The site on this DUF488 family protein posed a problem of mixed chemistry. Its largely helical surface placed a bulky tryptophan, leucines and small alanines among charged and polar side chains, so a binder had to cover uneven nonpolar ground while accommodating groups that prefer water or a hydrogen-bonding partner.

Target sequence: MDRVLRMKRVYDPPAGDDGHRVLVDRLWPRGLAKEAARVDEWPKEVTPSTELRKWYHEDPDGRRDEFTRRYLHELDGPDQQAGLARLWAALGRGPVTLLTSAKDVAHSHVPVLVSVLEGKPGSGGHGGRPHGGGPKS

Starting antibody Fv: VH: QVQLVQSGAEVKKPGSSVKVSCKASGGTFSDFFIIWVRQAPGQGLEWMGRILPVFGATNYAQKFQGRVTITADKSTTTAYMELSSLRSEDTAVYYCARQNLRRIFNGSDDWGQGTLVTVSS VL: DIQMTQSPSTLSASVGDRVTITCRASQSIYSYLAWYQQKPGKAPKLLIYKTSTLQSGVPSRFSGSGSGTEFTLTISSLQPDDFATYYCQQSSLRSSTFGQGTKLEIK

Predicted starting complex, target first:
């Protein structure tokens, strides 16, 4: 019953053990062709709103807690809940890798999404966490 | 209105299996999880697992992993819970309930009437 | 799985009393906490979901609050119909867990 959920930069090369590759950014990654990205799913409904993302990037270090609260609130919407249910079903079928263009995956929205999918605030993803710097918009 | 109607009471011997049905009358499966919960006499509620019939996806509580199988038949709008290797402590009322996939954290507001399963030698 | 512990296990109270039932999680959880009422021989009835949102048709004397590891159900003025057993439930995409229940009895 081990569900494998990973976080990865979309610019890192696809790996054979990535499984279902899910882009969790609102915008397509700059400079990356769709064929090269090998994205299997792009559920924009589970990503932060454009307004929330821009607001967070003005002061990521100071706004992390409030960003987390606002993003969790956005995820309560019906379309967001349905998107989360689809990702949950995918985890039952094999490994899932969440992809982002953020340079610092650990300070992006992706860990919040991972904790919701795993059902634990502050729980980490499986295996090693991606490294990185602060998010950029 | 959707009603969840469960199969009738059963008496089973230890080591056997039971399969309880839960039919959704007047509704669909497409937007709902079907949840299974049991309650032993004088005891609390115990979540067993769920199915999302539109995707055929299931998950089970760790306690029941390996003994429980939850299935669904979309053509009859019926979910099933099968519990194997029965023991006396599996004597309980077994409930099904539904949960909207667009409100997956809102709890369960529609419940079947319950099915008593008695396991005795 | 996350364990949910309710207190008290049994509570005696009179009509008109204000009562509070507590549910504690073994680790921090999100606000995805529901409260149910159950009477003997009946299926559970949903009262509150997402910690504090009242289910349609439930009297306003019921309320919920809490965050993190500690959550409460409050009945502001008990009515005769409120004597029952109460359960909390945490839900996640991975699994769900009920508390062991609180029996509310007439004093």
């Amino acid at each position: 019953m081990d569900r494998v959920l990973r976080m990865k930069r979309v610019y890192d090369p696809p790996a054979g053990d990535d499984g279902h590759r899910v882009l969790v950014d609102r915008l397509w990654p700059r400079g990356l062709a769709k064929e090269a990205a090998r994205v299997d799913e792009w559920p924009k409904e589970v990503t932060p709103s454009t307004e929330l993302r821009k607001w967070y990037h003005e002061d990521p270090d100071g706004r992390r807690d409030e960003f987390t609260r606002r993003y969790l609130h956005e995820l309560d919407g019906p379309d967001q809940q349905a998107g989360l249910a689809r990702l949950w079903a995918a985890l039952g079928r094999g490994p899932v890798t969440l992809l982002t263009s953020a340079k610092d995956v650990a300070h992006s929205h992706v860990p919040v999404l991972v904790s919701v999918l795993e059902g634990k605030p502050g729980s980490g993803g499986h295996g090693g966490r991606p490294h990185g710097g602060g998010p950029k918009s | 209105q959707v009603q969840l109607v469960q199969s009738g009471a059963e008496v089973k011997k230890p080591g056997s299996s039971v399969k309880v049905s839960c039919k959704a009358s007047g509704g669909t499966f497409s937007d709902f999880f079907i949840i299974w919960v049991r309650q032993a006499p004088g005891q609390g509620l115990e979540w067993m697992g769920r199915i999302l019939p539109v995707f055929g996806a299931t998950n089970y509580a760790q306690k029941f992993q390996g003994r429980v199988t939850i299935t669904a038949d979309k053509s009859t709008t019926t979910a099933y819970m099968e519990l194997s290797s029965l023991r006396s402590e599996d004597t309980a009322v077994y409930y099904c309930a539904r949960q909207n996939l667009r409100r997956i954290f809102n709890g369960s507001d529609d419940w079947g009437q319950g099915t008593l399963v008695t396991v005795s030698s | 799985d996350i364990q949910m512990t309710q207190s008290p296990s049994t509570l005696s109270a009179s009509v008109g009393d204000r009562v509070t039932i507590t549910c504690r999680a073994s680790q921090s959880i999100y606000s995805y906490l529901a409260w149910y009422q159950q009477k003997p021989g009946k299926a559970p009835k949903l009262l509150i979901y997402k910690t504090s949102t009242l289910q349609s048709g439930v009297p306003s004397r019921f309320s919920g609050s809490g965050s993190g590891t500690e959550f409460t159900l409050t009945i502001s003025s008990l009515q005769p119909d409120d004597f029952a057993t109460y359960y909390c439930q945490q839900s996640s995409l991975r699994s769900s867990t009920f508390g062991q229940g609180t029996k509310l009895e007439i004093k």

All structures and effects on binding were computational predictions drawn from the modelled interface, and none was measured. Residues were numbered sequentially along each chain; those labelled heavy-chain or light-chain belong to the antibody, and all others to the target. Each trial modified the best design so far, termed the parent.

## Trial 1

With heavy-chain F55V and N59F and light-chain L93F and R94Y in place, the antibody was predicted to bind far worse. In the parent, heavy-chain Phe55 lay against Arg86 and Ala89, while heavy-chain Asn59 and light-chain Leu93 both met Trp88. The variant could not be placed reliably, so crowding of Trp88 by the new rings remained a conjecture.

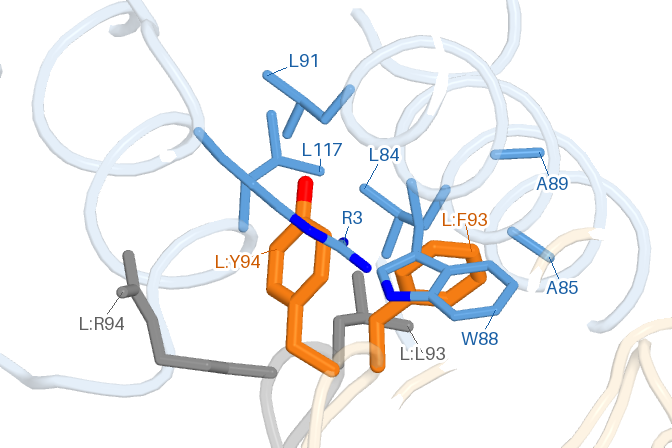
Light-chain L93F and R94Y overlaid on the parent's pose near Leu84, Trp88 and Leu117, with old side chains gray, new ones orange and target residues blue. The close-ups each come from a single predicted structure, whose polar contacts are dashed; only those that persist from model to model count as bonds in the text.

## Trial 2

Heavy-chain L101I and light-chain S95P sharply reduced predicted affinity. Heavy-chain Leu101 had rested on Ala82, whereas light-chain Ser95 had no persistent target contact. No dependable complex emerged; either β-branching or the rigid proline may have disturbed a binding loop.

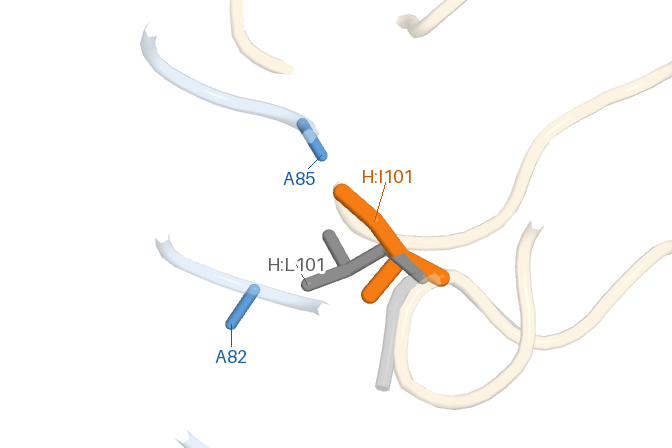
Heavy-chain L101I on the parent's pose, beside Ala82 and Ala85.

## Trial 3

For heavy-chain L52V with light-chain Y30P, computed binding moved steeply downward. Heavy-chain Leu52 had contacted Trp88, and light-chain Tyr30 had covered Leu72, Val116 and Pro121 while hydrogen-bonding to Ser115. The new arrangement was uncertain, but both smaller residues plausibly left nonpolar surface uncovered.

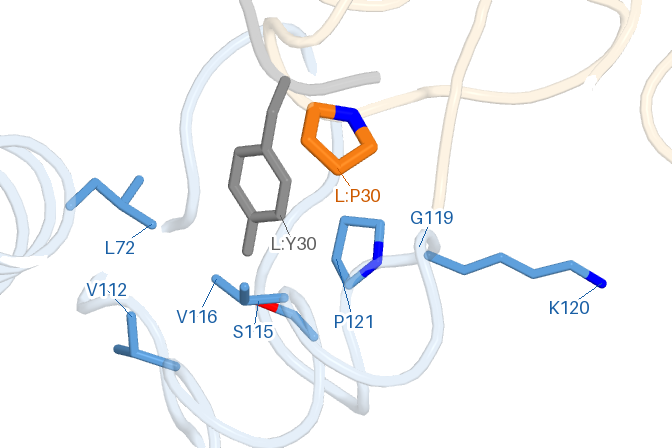
Light-chain Y30P near Leu72, Ser115, Val116 and Pro121.

## Trial 4

Under heavy-chain F33V and L101F, the interface was expected to become weaker. Heavy-chain Phe101 reached Ala85 as well as Ala82, but heavy-chain Val33 lost the contact its predecessor had made with Trp88, and light-chain Tyr30 stopped packing against Ser115. The added contact apparently did not offset these losses.

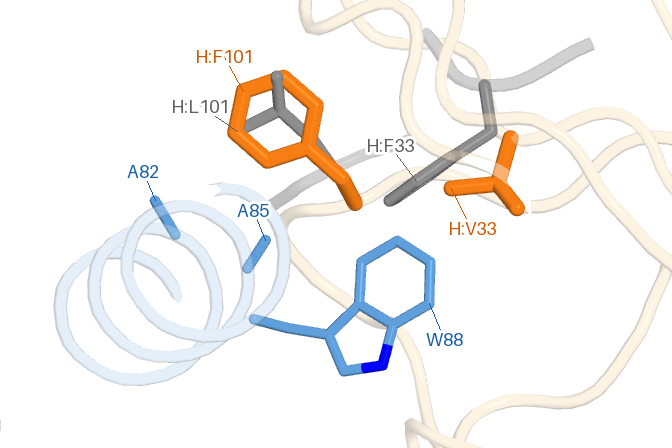
Heavy-chain L101F and F33V with Ala82, Ala85 and Trp88.

## Trial 5

Carrying heavy-chain R102L and light-chain Y32K, the antibody was modelled as binding much worse. Heavy-chain Arg102 had lain along Pro78 and formed a salt bridge with Asp79, while light-chain Tyr32 had grazed Asp76. Leucine cannot supply that charge pairing, a possible explanation in the absence of a trustworthy structure.

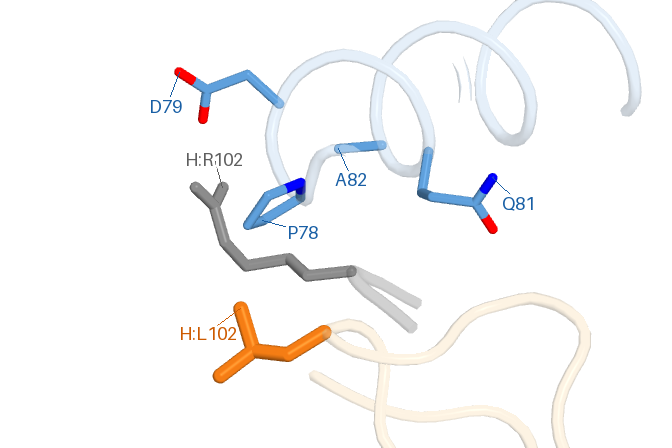
Heavy-chain R102L on the parent's pose, near Pro78 and Asp79.

## Trial 6

The heavy-chain I104Q and light-chain Y30T substitutions greatly lowered computed affinity. Heavy-chain Ile104 had engaged Gln81 through packing and a backbone hydrogen bond. The variant's position was unresolved, although threonine was probably too short to span Leu72 and Pro121 as light-chain Tyr30 had.

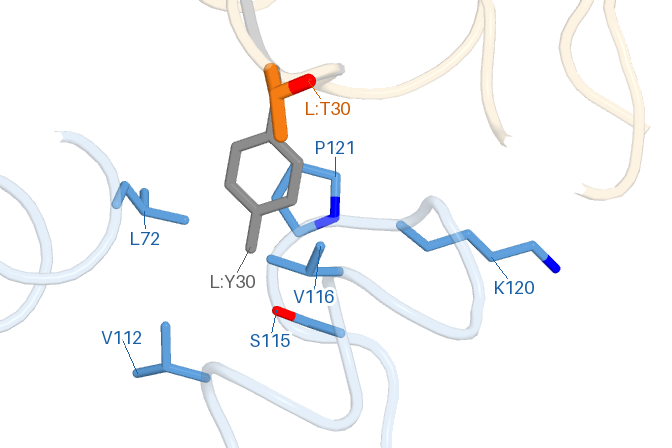
Light-chain Y30T on the parent's pose, facing Leu72, Ser115 and Pro121.

## Trial 7

Following heavy-chain R103Y and light-chain K50R, predicted binding fell sharply. The original residues had only brushed Gln81 and Asp76, respectively, and the variant had no well-defined placement. These marginal contacts did not explain so large a loss.

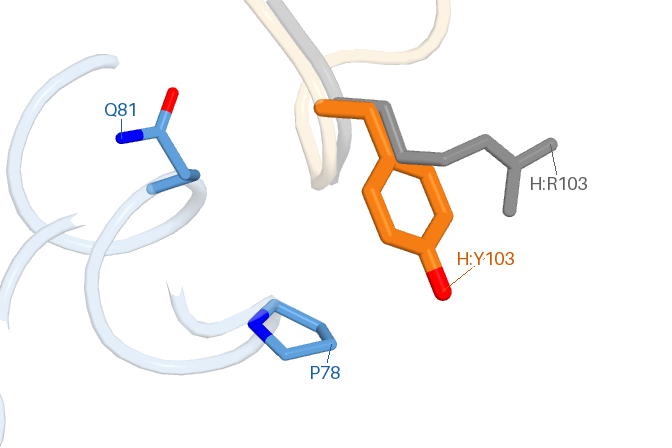
Heavy-chain R103Y beside Pro78 and Gln81.

## Trial 8

Under heavy-chain L101F and I104V and light-chain Y30F and Y32V, the modelled interface became far weaker. Light-chain Phe30 kept a ring but lacked the hydroxyl that had probably bonded to Ser115. Without a reliable complex, this could not be separated from the changes facing Ala82, Gln81 and Asp76.

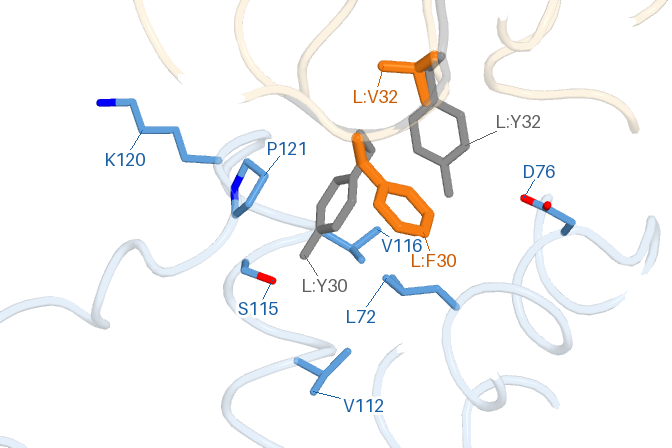
Light-chain Y30F and Y32V on the parent's pose, near Leu72, Asp76 and Ser115.

## Trial 9

With heavy-chain F55P and light-chain I29L, Y30P and L93V, the antibody was expected to bind far worse. The rings that had covered Ala89 and Pro121 were removed, and the side chain spanning Leu84, Trp88 and Leu117 was shortened. Lost packing or proline-induced loop distortion might explain why no convincing complex was obtained.

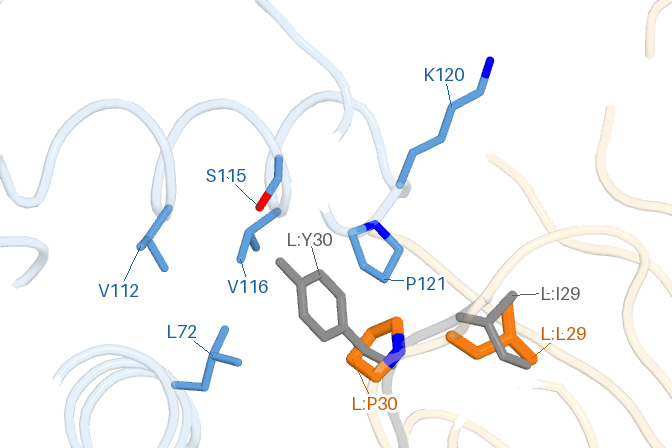
Light-chain Y30P and I29L on the parent's pose, near Leu72, Val116 and Pro121.

## Trial 10

Heavy-chain F33V, F55Q and R102K with light-chain K50R severely reduced predicted affinity. Lysine retained the charge that had paired with Asp79, but the rings that had met Trp88, Arg86 and Ala89 were gone, a plausible cost. The binding geometry was indeterminate, and the starting design remained the parent.

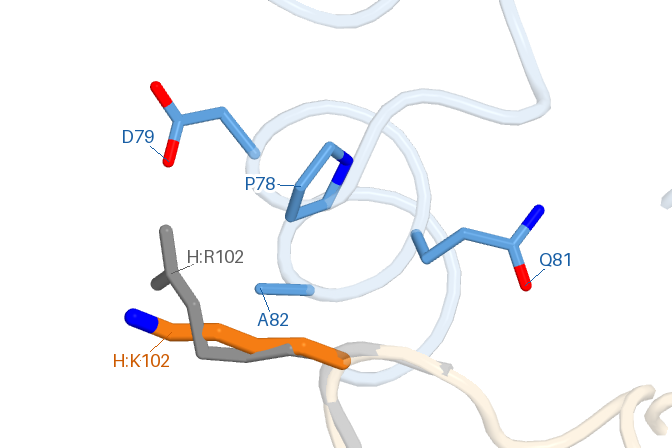
Heavy-chain R102K on the parent's pose, beside Pro78 and Asp79.

## Trial 11

For heavy-chain R50V with light-chain R94K, computed binding moved upward. Heavy-chain Val50, like the arginine, only skimmed Trp88, and light-chain Lys94 lightly touched Trp88 in addition to Glu118. Light-chain Tyr32 gained packing against Pro121, while packing lapsed between heavy-chain Phe33 and Trp88, heavy-chain Leu101 and Ala82, and light-chain Tyr30 and Ser115. The contacts did not readily explain the gain, though removing a charge beside the tryptophan may have eased its burial. Both substitutions were carried forward.

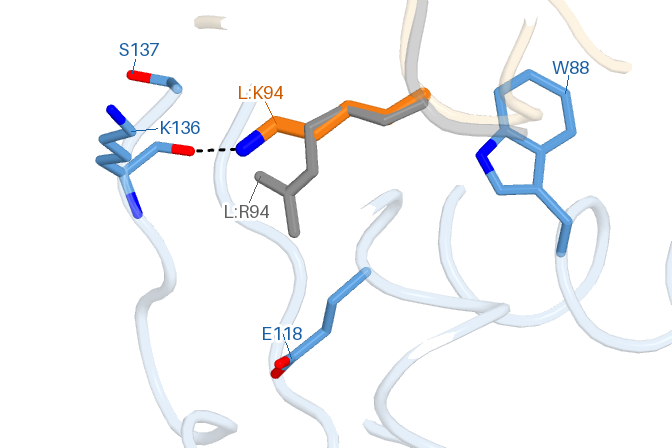
Light-chain R94K near Trp88 and Glu118.

## Trial 12

Under heavy-chain T58S and R103A, the interface was predicted to become stronger. Heavy-chain Ser58 made a backbone hydrogen bond to Arg3, which threonine had merely grazed, and heavy-chain Phe55 gained one to Arg93. Heavy-chain Ala103 stayed in only faint contact with Gln81. A small adjustment of CDR-H2 could account for the new bonds, but neither substitution was tested alone. Both were retained.

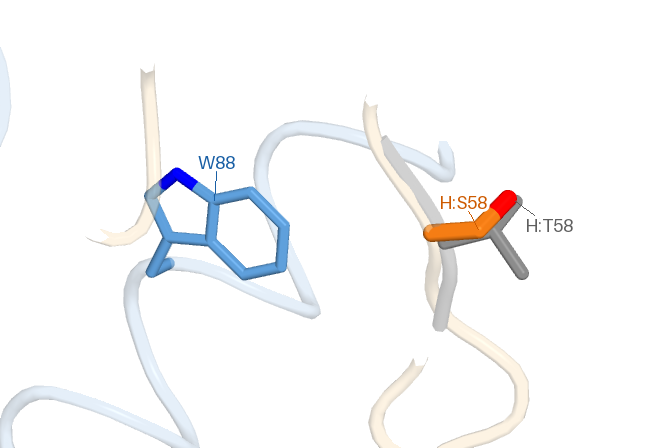
Heavy-chain T58S with Trp88.

## Trial 13

With heavy-chain F32Y, F55Y and A57V and light-chain I29V in place, predicted binding was about the same. Heavy-chain Val57 reached Trp88 as well as Ala89, whereas heavy-chain Tyr55 kept Arg86 and Ala89 but lost the Ala85 contact and the bond to Arg93. The other substituted positions remained peripheral. Gains and losses may have cancelled, and the parent was kept.

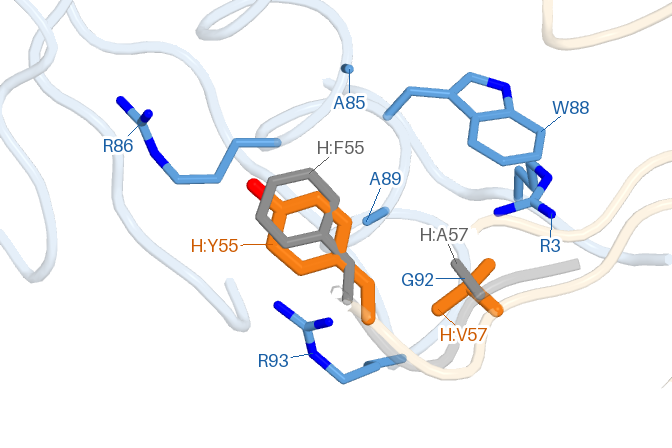
Heavy-chain F55Y and A57V near Arg86, Trp88, Ala89 and Arg93.

## Trial 14

Heavy-chain L52F and I104V with light-chain Q27Y and S28V were roughly neutral for computed affinity. The new side chains added packing against Ala85, Gln81, Lys120 and Pro121, respectively. However, the antibody shifted: heavy-chain Ser58 lost its bond to Arg3, and light-chain Tyr32 lost its Pro121 contact and a hydrogen bond to Asp76. Extra packing, including some by light-chain Tyr30 and Leu93, seemed to come at the expense of polar interactions. The parent was unchanged.

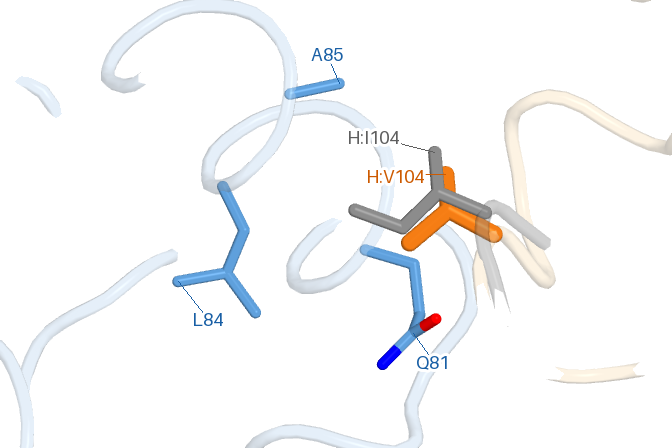
Heavy-chain I104V beside Gln81, Leu84 and Ala85.

## Trial 15

For heavy-chain L52F, A57V, L101V and I104L, the direction of predicted binding was upward. Heavy-chain Phe52 extended from Trp88 to Ala85 and Ala89, and heavy-chain Val57 added Trp88 and Gly92. Heavy-chain Val101 replaced glancing contacts with packing against Ala85 and a backbone-to-backbone hydrogen bond with Ala82. Heavy-chain Leu104 kept the bond to Gln81 and lay against Gln81, Leu84 and Ala85.

Nearby, heavy-chain Phe33 gained Ala85 and Trp88, heavy-chain Asn59 left Trp88, and heavy-chain Phe55 lost Ala85 and exchanged its Arg93 bond for packing. Together, the substitutions probably fitted the helix more closely, since its alanines and glycine left room for nonpolar side chains to approach. All were retained.

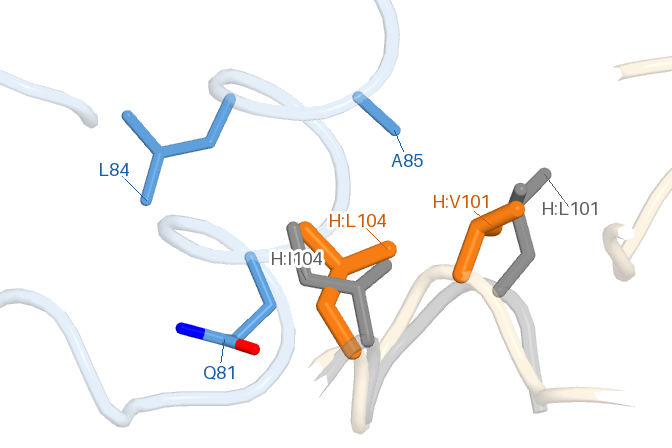
Heavy-chain I104L and L101V with Gln81, Leu84 and Ala85.

## Final design and site preferences

The best design came from trial 15 and was predicted to bind far better than the start, with a confidently modelled interface. It combined heavy-chain R50V, L52F, A57V, T58S, L101V, R103A and I104L with light-chain R94K.

Final sequence: VH: QVQLVQSGAEVKKPGSSVKVSCKASGGTFSDFFIIWVRQAPGQGLEWMGVIFPVFGVSNYAQKFQGRVTITADKSTTTAYMELSSLRSEDTAVYYCARQNVRALFNGSDDWGQGTLVTVSS VL: DIQMTQSPSTLSASVGDRVTITCRASQSIYSYLAWYQQKPGKAPKLLIYKTSTLQSGVPSRFSGSGSGTEFTLTISSLQPDDFATYYCQQSSLKSSTFGQGTKLEIK

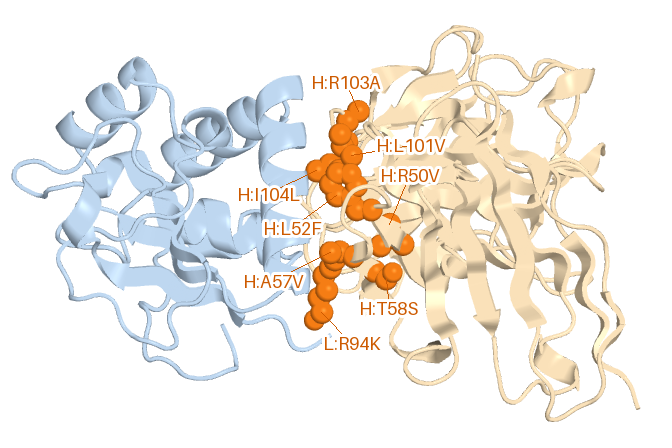
The final complex, with the target pale blue, the antibody pale orange and side chains differing from the start as orange spheres.

The predictions favored nonpolar cover over Ala85, Trp88 and Ala89: aromatic rings at heavy-chain positions 33, 52 and 55, valines at heavy-chain 50, 57 and 101, and leucines at heavy-chain 104 and light-chain 93. Around this core, the preferred design paired heavy-chain Arg102 with Asp79, bonded the backbone of heavy-chain Ser58 to Arg3, and used light-chain Tyr30 and Tyr32 to engage Leu72, Pro121 and Asp76.

They disfavored combinations that removed the rings at heavy-chain 33 or 55, replaced either of those light-chain tyrosines or heavy-chain Arg102, or introduced loop prolines. Added packing brought no predicted benefit when the antibody also shifted and lost hydrogen bonds. Because substitutions were always made in groups, each preference at a single position remained an inference.